Nanobody designs against a Salmonella autotransporter-associated repeat protein

The target is an autotransporter-associated beta strand repeat-containing protein from Salmonella enterica, possibly just one domain of it. The site spans short strands and their adjoining loops, mostly in the first half of the chain. All structures and outcomes here are computed, so they describe predicted binding rather than measurements.

Target sequence: MVKSGDDALALSGANSYTGGTLISSGTLVATNVDALGSGDVTDNATLELNTGGTFDNAISGSGQVVKSGDKTLTLSGSNTYSGGTTISGGTLVATRYQRRYAGRQQR

Starting nanobody: QVQLVESGGGLVQAGGSLRLSCAASESLDSIDQMGWFRQAPGPEREFVATIIFEIDRTYYRNSVKGRFTISRDNAKNTVYLQMNNMKPEDTAVYYCAAYVLDPRNPALTDKYWGQGTQVTVSS

Folding the sequences together gives this model.
């Protein structure tokens, strides 16, 4: 899926597409942790997550992530996006264990 | 099927205010989001404002933030665009849009347009 254009677009409910998500402009709003299918998210503009639960997709790119709404959201994917994180509502939890696991492993 | 009727367009002097209305033929409970676009002389419709009903959040084009407000009245199945401190660059045909997601295939979105209403801002 490709989100282009300056508008905001919401995806609600669970989606099953596997080709990933590219956000090239505007705001893509997910109101369900499964709204972006199973592929990686390349966020070059704004990804807004207005939902609770666990968001497993890996997020990369130059864009920002906004956590909105009053629910608690866990980001469990491998995240390398560089545009910053804004929490406008609720609680955002990042999985500390994934950072440790991505470090040096031992025999 | 959703039918949309815009009203409230007209001529306004720079610095003035105008309120557009968009009446939907269906309850707003059956619509996922509504928004406003505008088309000045040129090929493309430009995003102005959107309201996402499930989460009751509003989004705006940067050039209208602080001047325009999108709102709704569920009892009248109507969405409004309040336009304040208007400028000549706001001159356009304004279109209401409604989005209805297919609950079985959320990637398939039906988009419905109104007929448009002319807004002209004189200097």
């Amino acid at each position: 899926m490709v989100k282009s254009g300056d508008d905001a677009l919401a995806l609600s409910g669970a989606n099953s597409y596997t080709g990933g998500t590219l956000i090239s402009s505007g705001t893509l709003v997910a109101t369900n942790v499964d709204a972006l299918g199973s592929g990686d998210v390349t966020d070059n503009a704004t990804l807004e997550l207005n939902t609770g639960g666990t968001f497993d997709n890996a997020i990369s790119g130059s864009g920002q992530v906004v956590k909105s709404g009053d629910k608690t959201l866990t980001l469990s994917g491998s995240n390398t996006y560089s545009g910053g994180t804004t929490i406008s509502g609720g609680t955002l939890v990042a999985t500390r264990y994934q950072r440790r696991y991505a470090g040096r492993q031992q025999r | 099927q959703v039918q949309l009727v815009e009203s409230g367009g007209g001529l306004v002097q720079a610095g003035g205010s105008l309120r557009l209305s968009c009446a939907a033929s269906e309850s707003l409970d059956s619509i996922d989001q509504m928004g406003w676009f505008r088309q000045a002389p040129g090929p493309e419709r430009e995003f102005v404002a959107t309201i996402i009903f499930e989460i009751d959040r509003t989004y705006y084009r940067n050039s209208v933030k602080g001047r325009f407000t999108i709102s709704r009245d569920n009892a009248k199945n109507t969405v409004y665009l309040q336009m304040n401190n208007m400028k000549p660059e706001d001159t356009a045909v304004y279109y209401c849009a409604a989005y209805v997601l297919d609950p079985r295939n959320p990637a398939l979105t039906d988009k419905y347009w109104g007929q448009g209403t002319q807004v002209t801002v004189s200097s």

Numbering runs sequentially along each chain, without an antibody scheme. Every swap is in the binder, and the starting nanobody is the first running best.

1. Y59L, in CDR2, is predicted to bind far worse. The tyrosine lies against target A8, V29 and E48 and hydrogen bonds to E48. Leucine reaches only target A8 and T27, so the loss probably reflects both its shorter reach and its lack of a hydroxyl. Y59 stays.

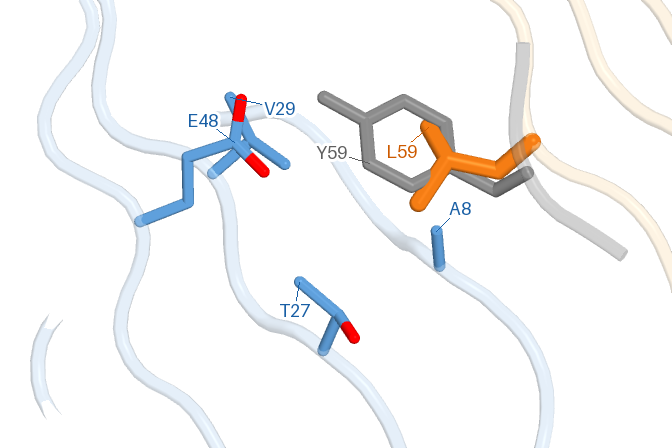
Y59L beside target A8, T27, V29 and E48, with the old side chain gray, the new one orange and target residues blue. Here and below, any dashes link polar atoms that lie close in one sampled model; the text goes by what most predictions agree on, which may be fewer bonds.

2. With P106I in CDR3, computed binding is about unchanged. Proline rests on target N15, whereas isoleucine meets target M1, L11 and Y17. One set of contacts seems to substitute for the other, and the swap is not kept.

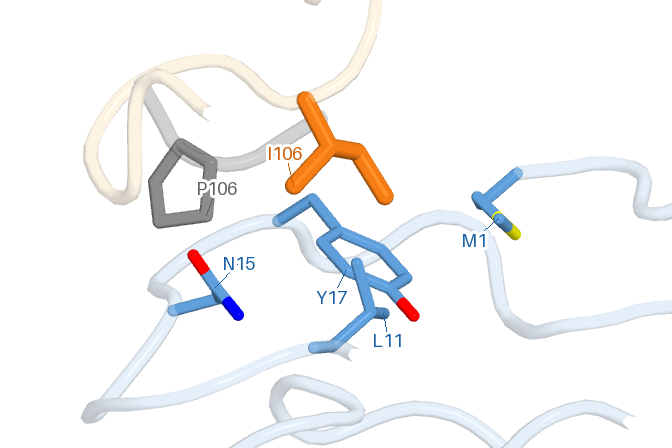
P106I with target M1, L11, N15 and Y17, the old binder laid onto the new pose.

3. I55T in CDR2 and L101P in CDR3 give a far poorer predicted binder. I55 sits against target T31 and N50, while L101 only grazes target A10 and S12. The new design has no reliable placement. Lost hydrophobic bulk or a proline-constrained loop could be responsible, and both swaps are dropped.

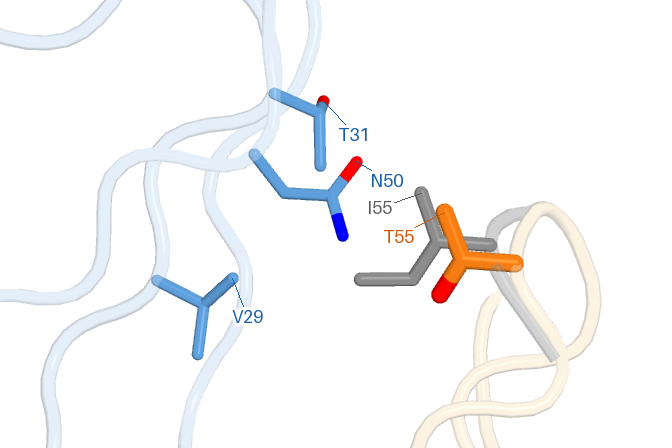
I55T with target V29, T31 and N50, the variant laid onto the earlier pose.

4. D32L in CDR1 and E54K in CDR2 leave predicted binding about level. Position 32 goes from brushing target S12 to resting on target A10. Lysine loses the glutamate's hydrogen bond to target T31, and binder P106 leaves target N15. Gains and losses may cancel, and the running best stands.

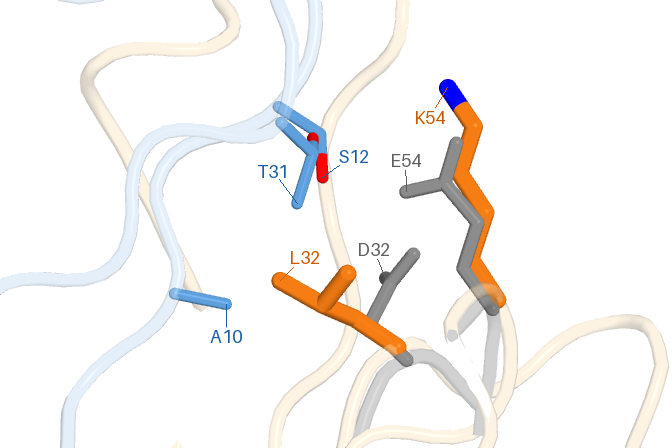
D32L and E54K near target A10, S12 and T31.

5. Computed binding goes down with R57L in CDR2 and P106Y in CDR3. Arginine forms a salt bridge with target E48, but uncharged leucine only skims target E48 and N50. Tyrosine keeps the proline's contact with target N15, so the lost charge pair is the likelier cause. Neither swap is kept.

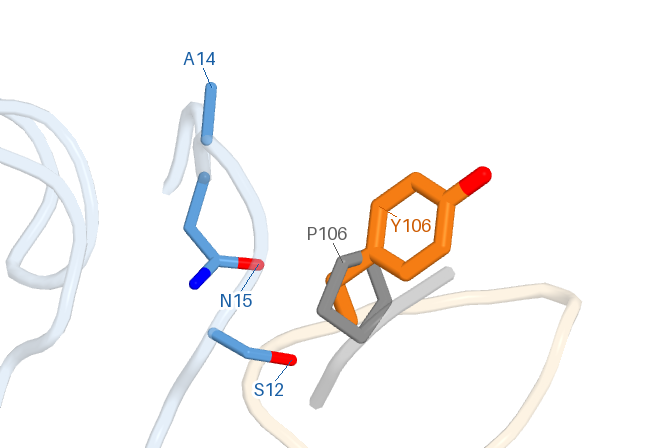
P106Y near target S12, A14 and N15.

6. The design with I52F in CDR2 and A107G in CDR3 is expected to be a weaker binder. Phenylalanine retains the isoleucine's contacts with target A10 and V29 and adds A8 and L9. Position 107 trades a faint contact with target N15 for one with M1, and binder P106 gains target L11. These added contacts do not explain the decline, and the pair is discarded.

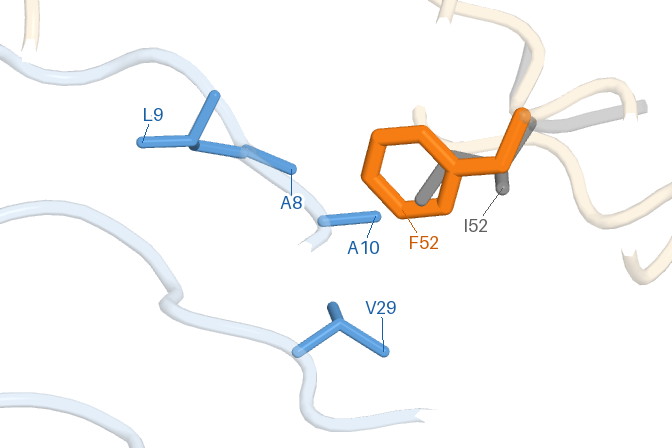
I52F beside target A8, L9, A10 and V29.

7. D32T with I52Q is predicted to bind far worse. D32 is marginal, just reaching target S12, but I52 covers the nonpolar target residues A10 and V29. The new complex is too uncertain for its contacts to be read. A polar amide plausibly suits that patch poorly, though the swaps are not tested separately. Both are dropped.

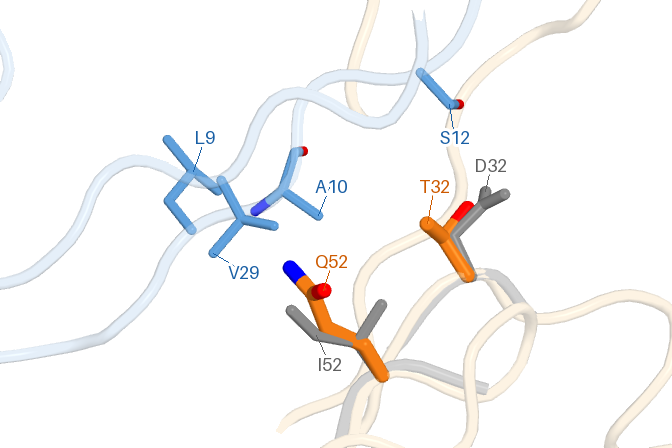
I52Q and D32T with target L9, A10, S12 and V29, the variant laid onto the earlier pose.

8. Y59G sends computed binding sharply down. Glycine removes both the ring that covers target A8 and V29 and the hydroxyl that bonds to target E48, and no dependable binding arrangement emerges. As in design 1, the tyrosine appears to be an anchor, and it stays.

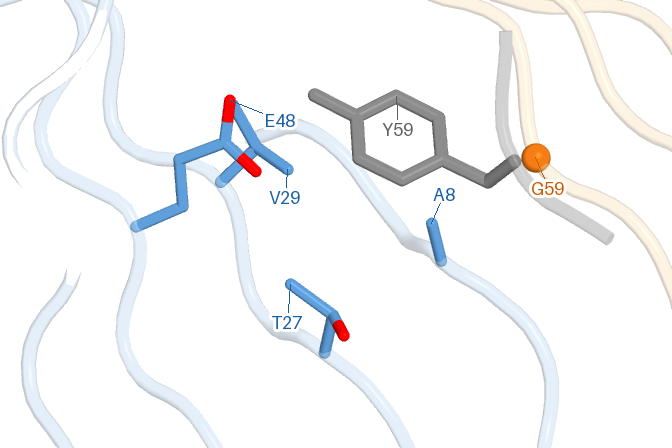
Y59G with target A8, T27, V29 and E48.

9. Q33M in CDR1, together with L101N, makes a poorer predicted binder. Glutamine hydrogen bonds to the backbone of target A8 and A10, while methionine only leans on target L9 and A10. Asparagine at 101 is as loosely engaged with target A10 and S12 as leucine. The lost backbone bonds are the likelier cause, and neither swap is retained.

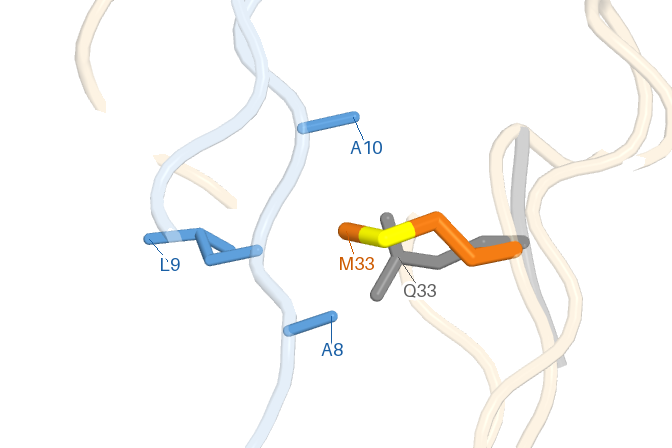
Q33M beside target A8, L9 and A10.

10. P103K and T109V, both in CDR3, are predicted to bind better. Position 103 makes no lasting contact before or after. At 109, threonine has none either, but valine settles against target L9. That hydrophobic pairing may help, as might freeing the loop from a proline. This design becomes the running best.

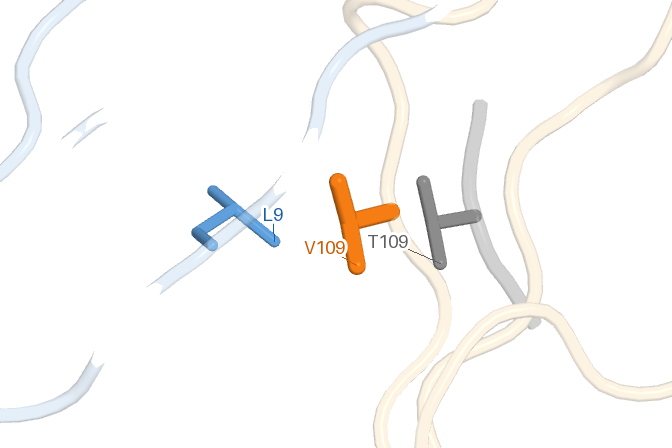
T109V beside target L9.

11. Adding E54V and Y99N, the latter in CDR3, makes little difference to computed binding. Valine gives up the hydrogen bond to target T31. Asparagine loses the tyrosine's bond to target D7 and most of its contact with L9. Binder Q33, L101 and P106 also lose contacts with target L9, L11 and N15, respectively. The contacts do not explain why the prediction holds, and the running best is unchanged.

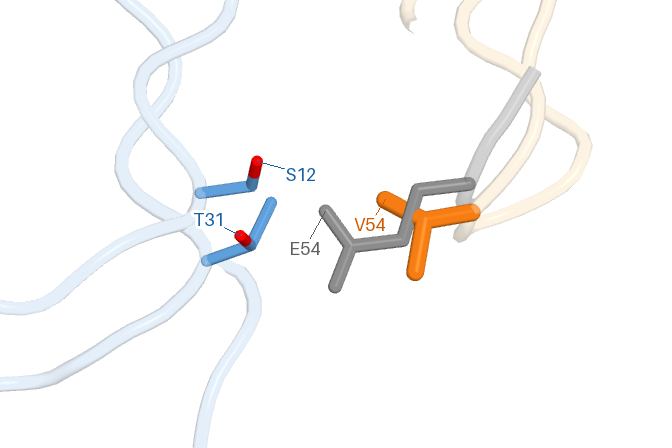
E54V near target S12 and T31.

12. With I55L and Y59F, the design is expected to be a weaker binder. Leucine preserves the contacts with target T31 and N50. Phenylalanine lies on target A8, T27 and V29 but loses E48, having no hydroxyl to offer it. This suggests that a ring alone is not enough at 59, although I55L may contribute. Both are set aside.

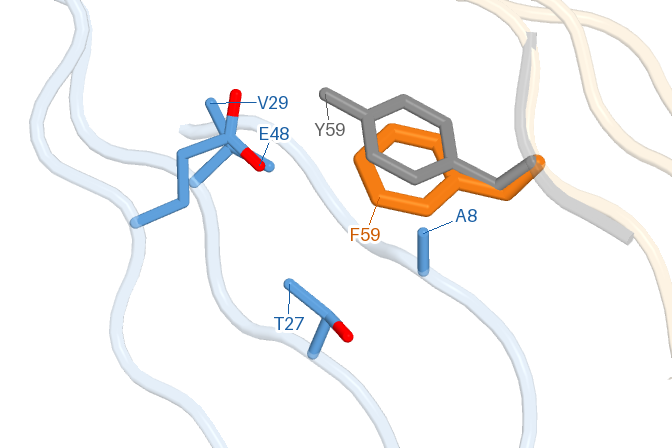
Y59F with target A8, T27, V29 and E48.

13. Computed binding goes up with D29S in CDR1 and L108D in CDR3. Neither position consistently meets the target before or after, so direct contacts offer no explanation. An effect on loop shape is possible. Both swaps join the running best.

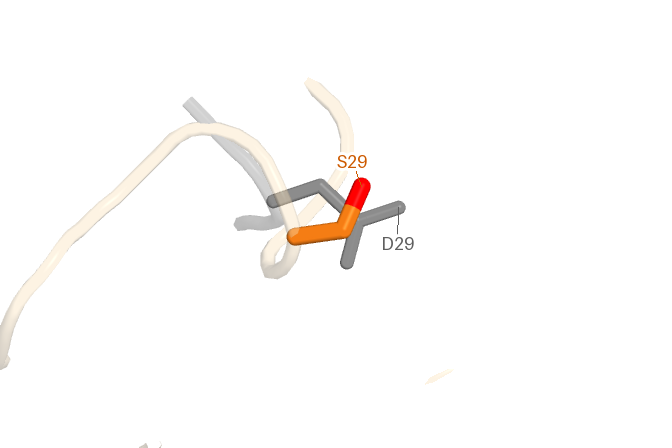
D29S, with no target residue close enough to draw.

14. Q33L with Y59H gives a far poorer predicted binder. Leucine cannot make the glutamine's side-chain hydrogen bonds to the backbone of target A8 and A10. Histidine is shorter than tyrosine and may not span target A8, V29 and E48. The design's position on the target is unresolved, so these explanations are tentative. Neither swap goes forward.

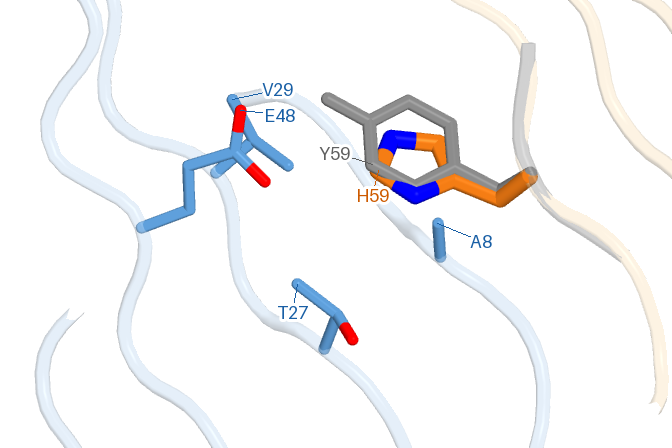
Y59H with target A8, T27, V29 and E48, the variant laid onto the earlier pose.

15. L101E is predicted to bind far better. Leucine rests on target L11 in the running best. Glutamate keeps that contact, extends to target S12, and hydrogen bonds to the S12 side chain and the backbone of S12 and G13. Binder P106 gains target G13, while binder E54 sits less snugly on target T31. A carboxylate accepts hydrogen bonds from backbone NH groups and hydroxyls, which probably explains its fit to this loop. The swap is carried forward.

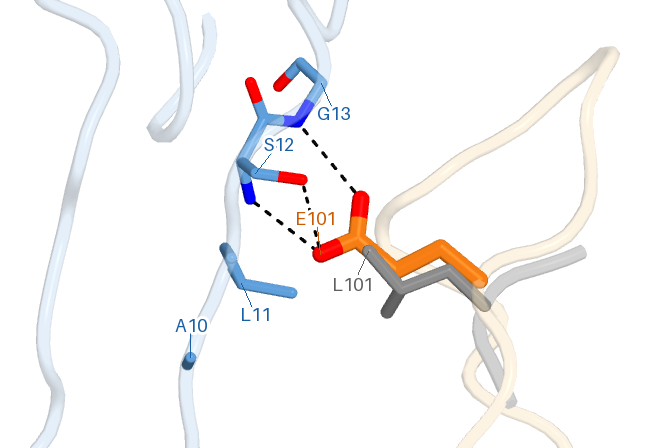
L101E with target A10, L11, S12 and G13.

16. Y59W with E101R makes computed binding fall steeply. Tryptophan covers target A8 and V29 but loses E48. Arginine still hydrogen bonds to target S12, yet loses L11 and the bond to G13. Binder P106 leaves target G13 and N15, although binder E54 regains its fit against target T31. Either swap could account for the fall, and both are rejected.

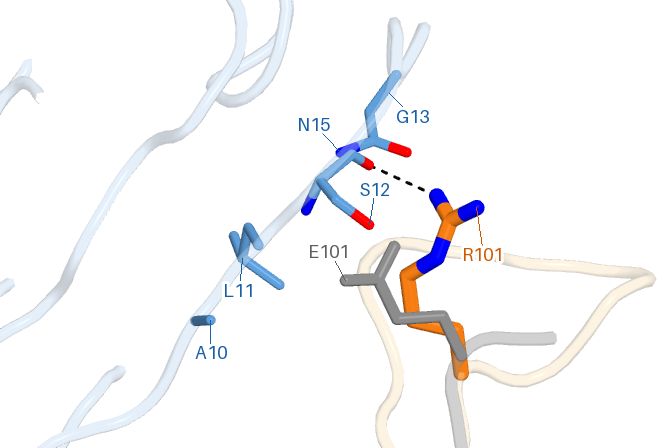
E101R with target A10, L11, S12, G13 and N15.

The overall best is design 15, carrying D29S, L101E, P103K, L108D and T109V. It is predicted to bind far better than the start, and its interface is modelled with confidence.

Final nanobody: QVQLVESGGGLVQAGGSLRLSCAASESLSSIDQMGWFRQAPGPEREFVATIIFEIDRTYYRNSVKGRFTISRDNAKNTVYLQMNNMKPEDTAVYYCAAYVEDKRNPADVDKYWGQGTQVTVSS

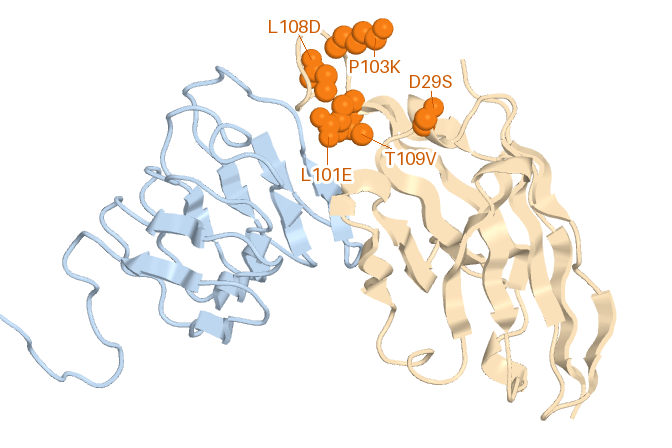
The final complex, with the target pale blue, the binder pale orange and side chains that differ from the start as orange spheres.

The predictions favor a binder that combines well-placed hydrogen bonds with compact hydrophobic contacts. The clearest evidence comes from single swaps: glutamate at binder 101 suits the target's S12 and G13 loop, and tyrosine at binder 59 covers target A8 and V29 while bonding to E48. Paired swaps give more tentative support to binder Q33 for the backbone of target A8 and A10, binder R57 for target E48, and the branched, nonpolar binder I52 and I55 for target A10 and V29 and target T31 and N50, respectively. Binder framework residues F37 and F47 lie against target D7 but are untested.

Binder positions 32, 54, 99 and 106 tolerate some changes without a predicted gain. The swaps at 29, 103, 108 and 109 help only as tested pairs, and none is among the final interface's main contacts. The predictions argue most strongly against replacing Y59, and more cautiously against removing the polar groups at 33 and 57, putting a bulky or polar residue at 52, or reversing the charge at 101.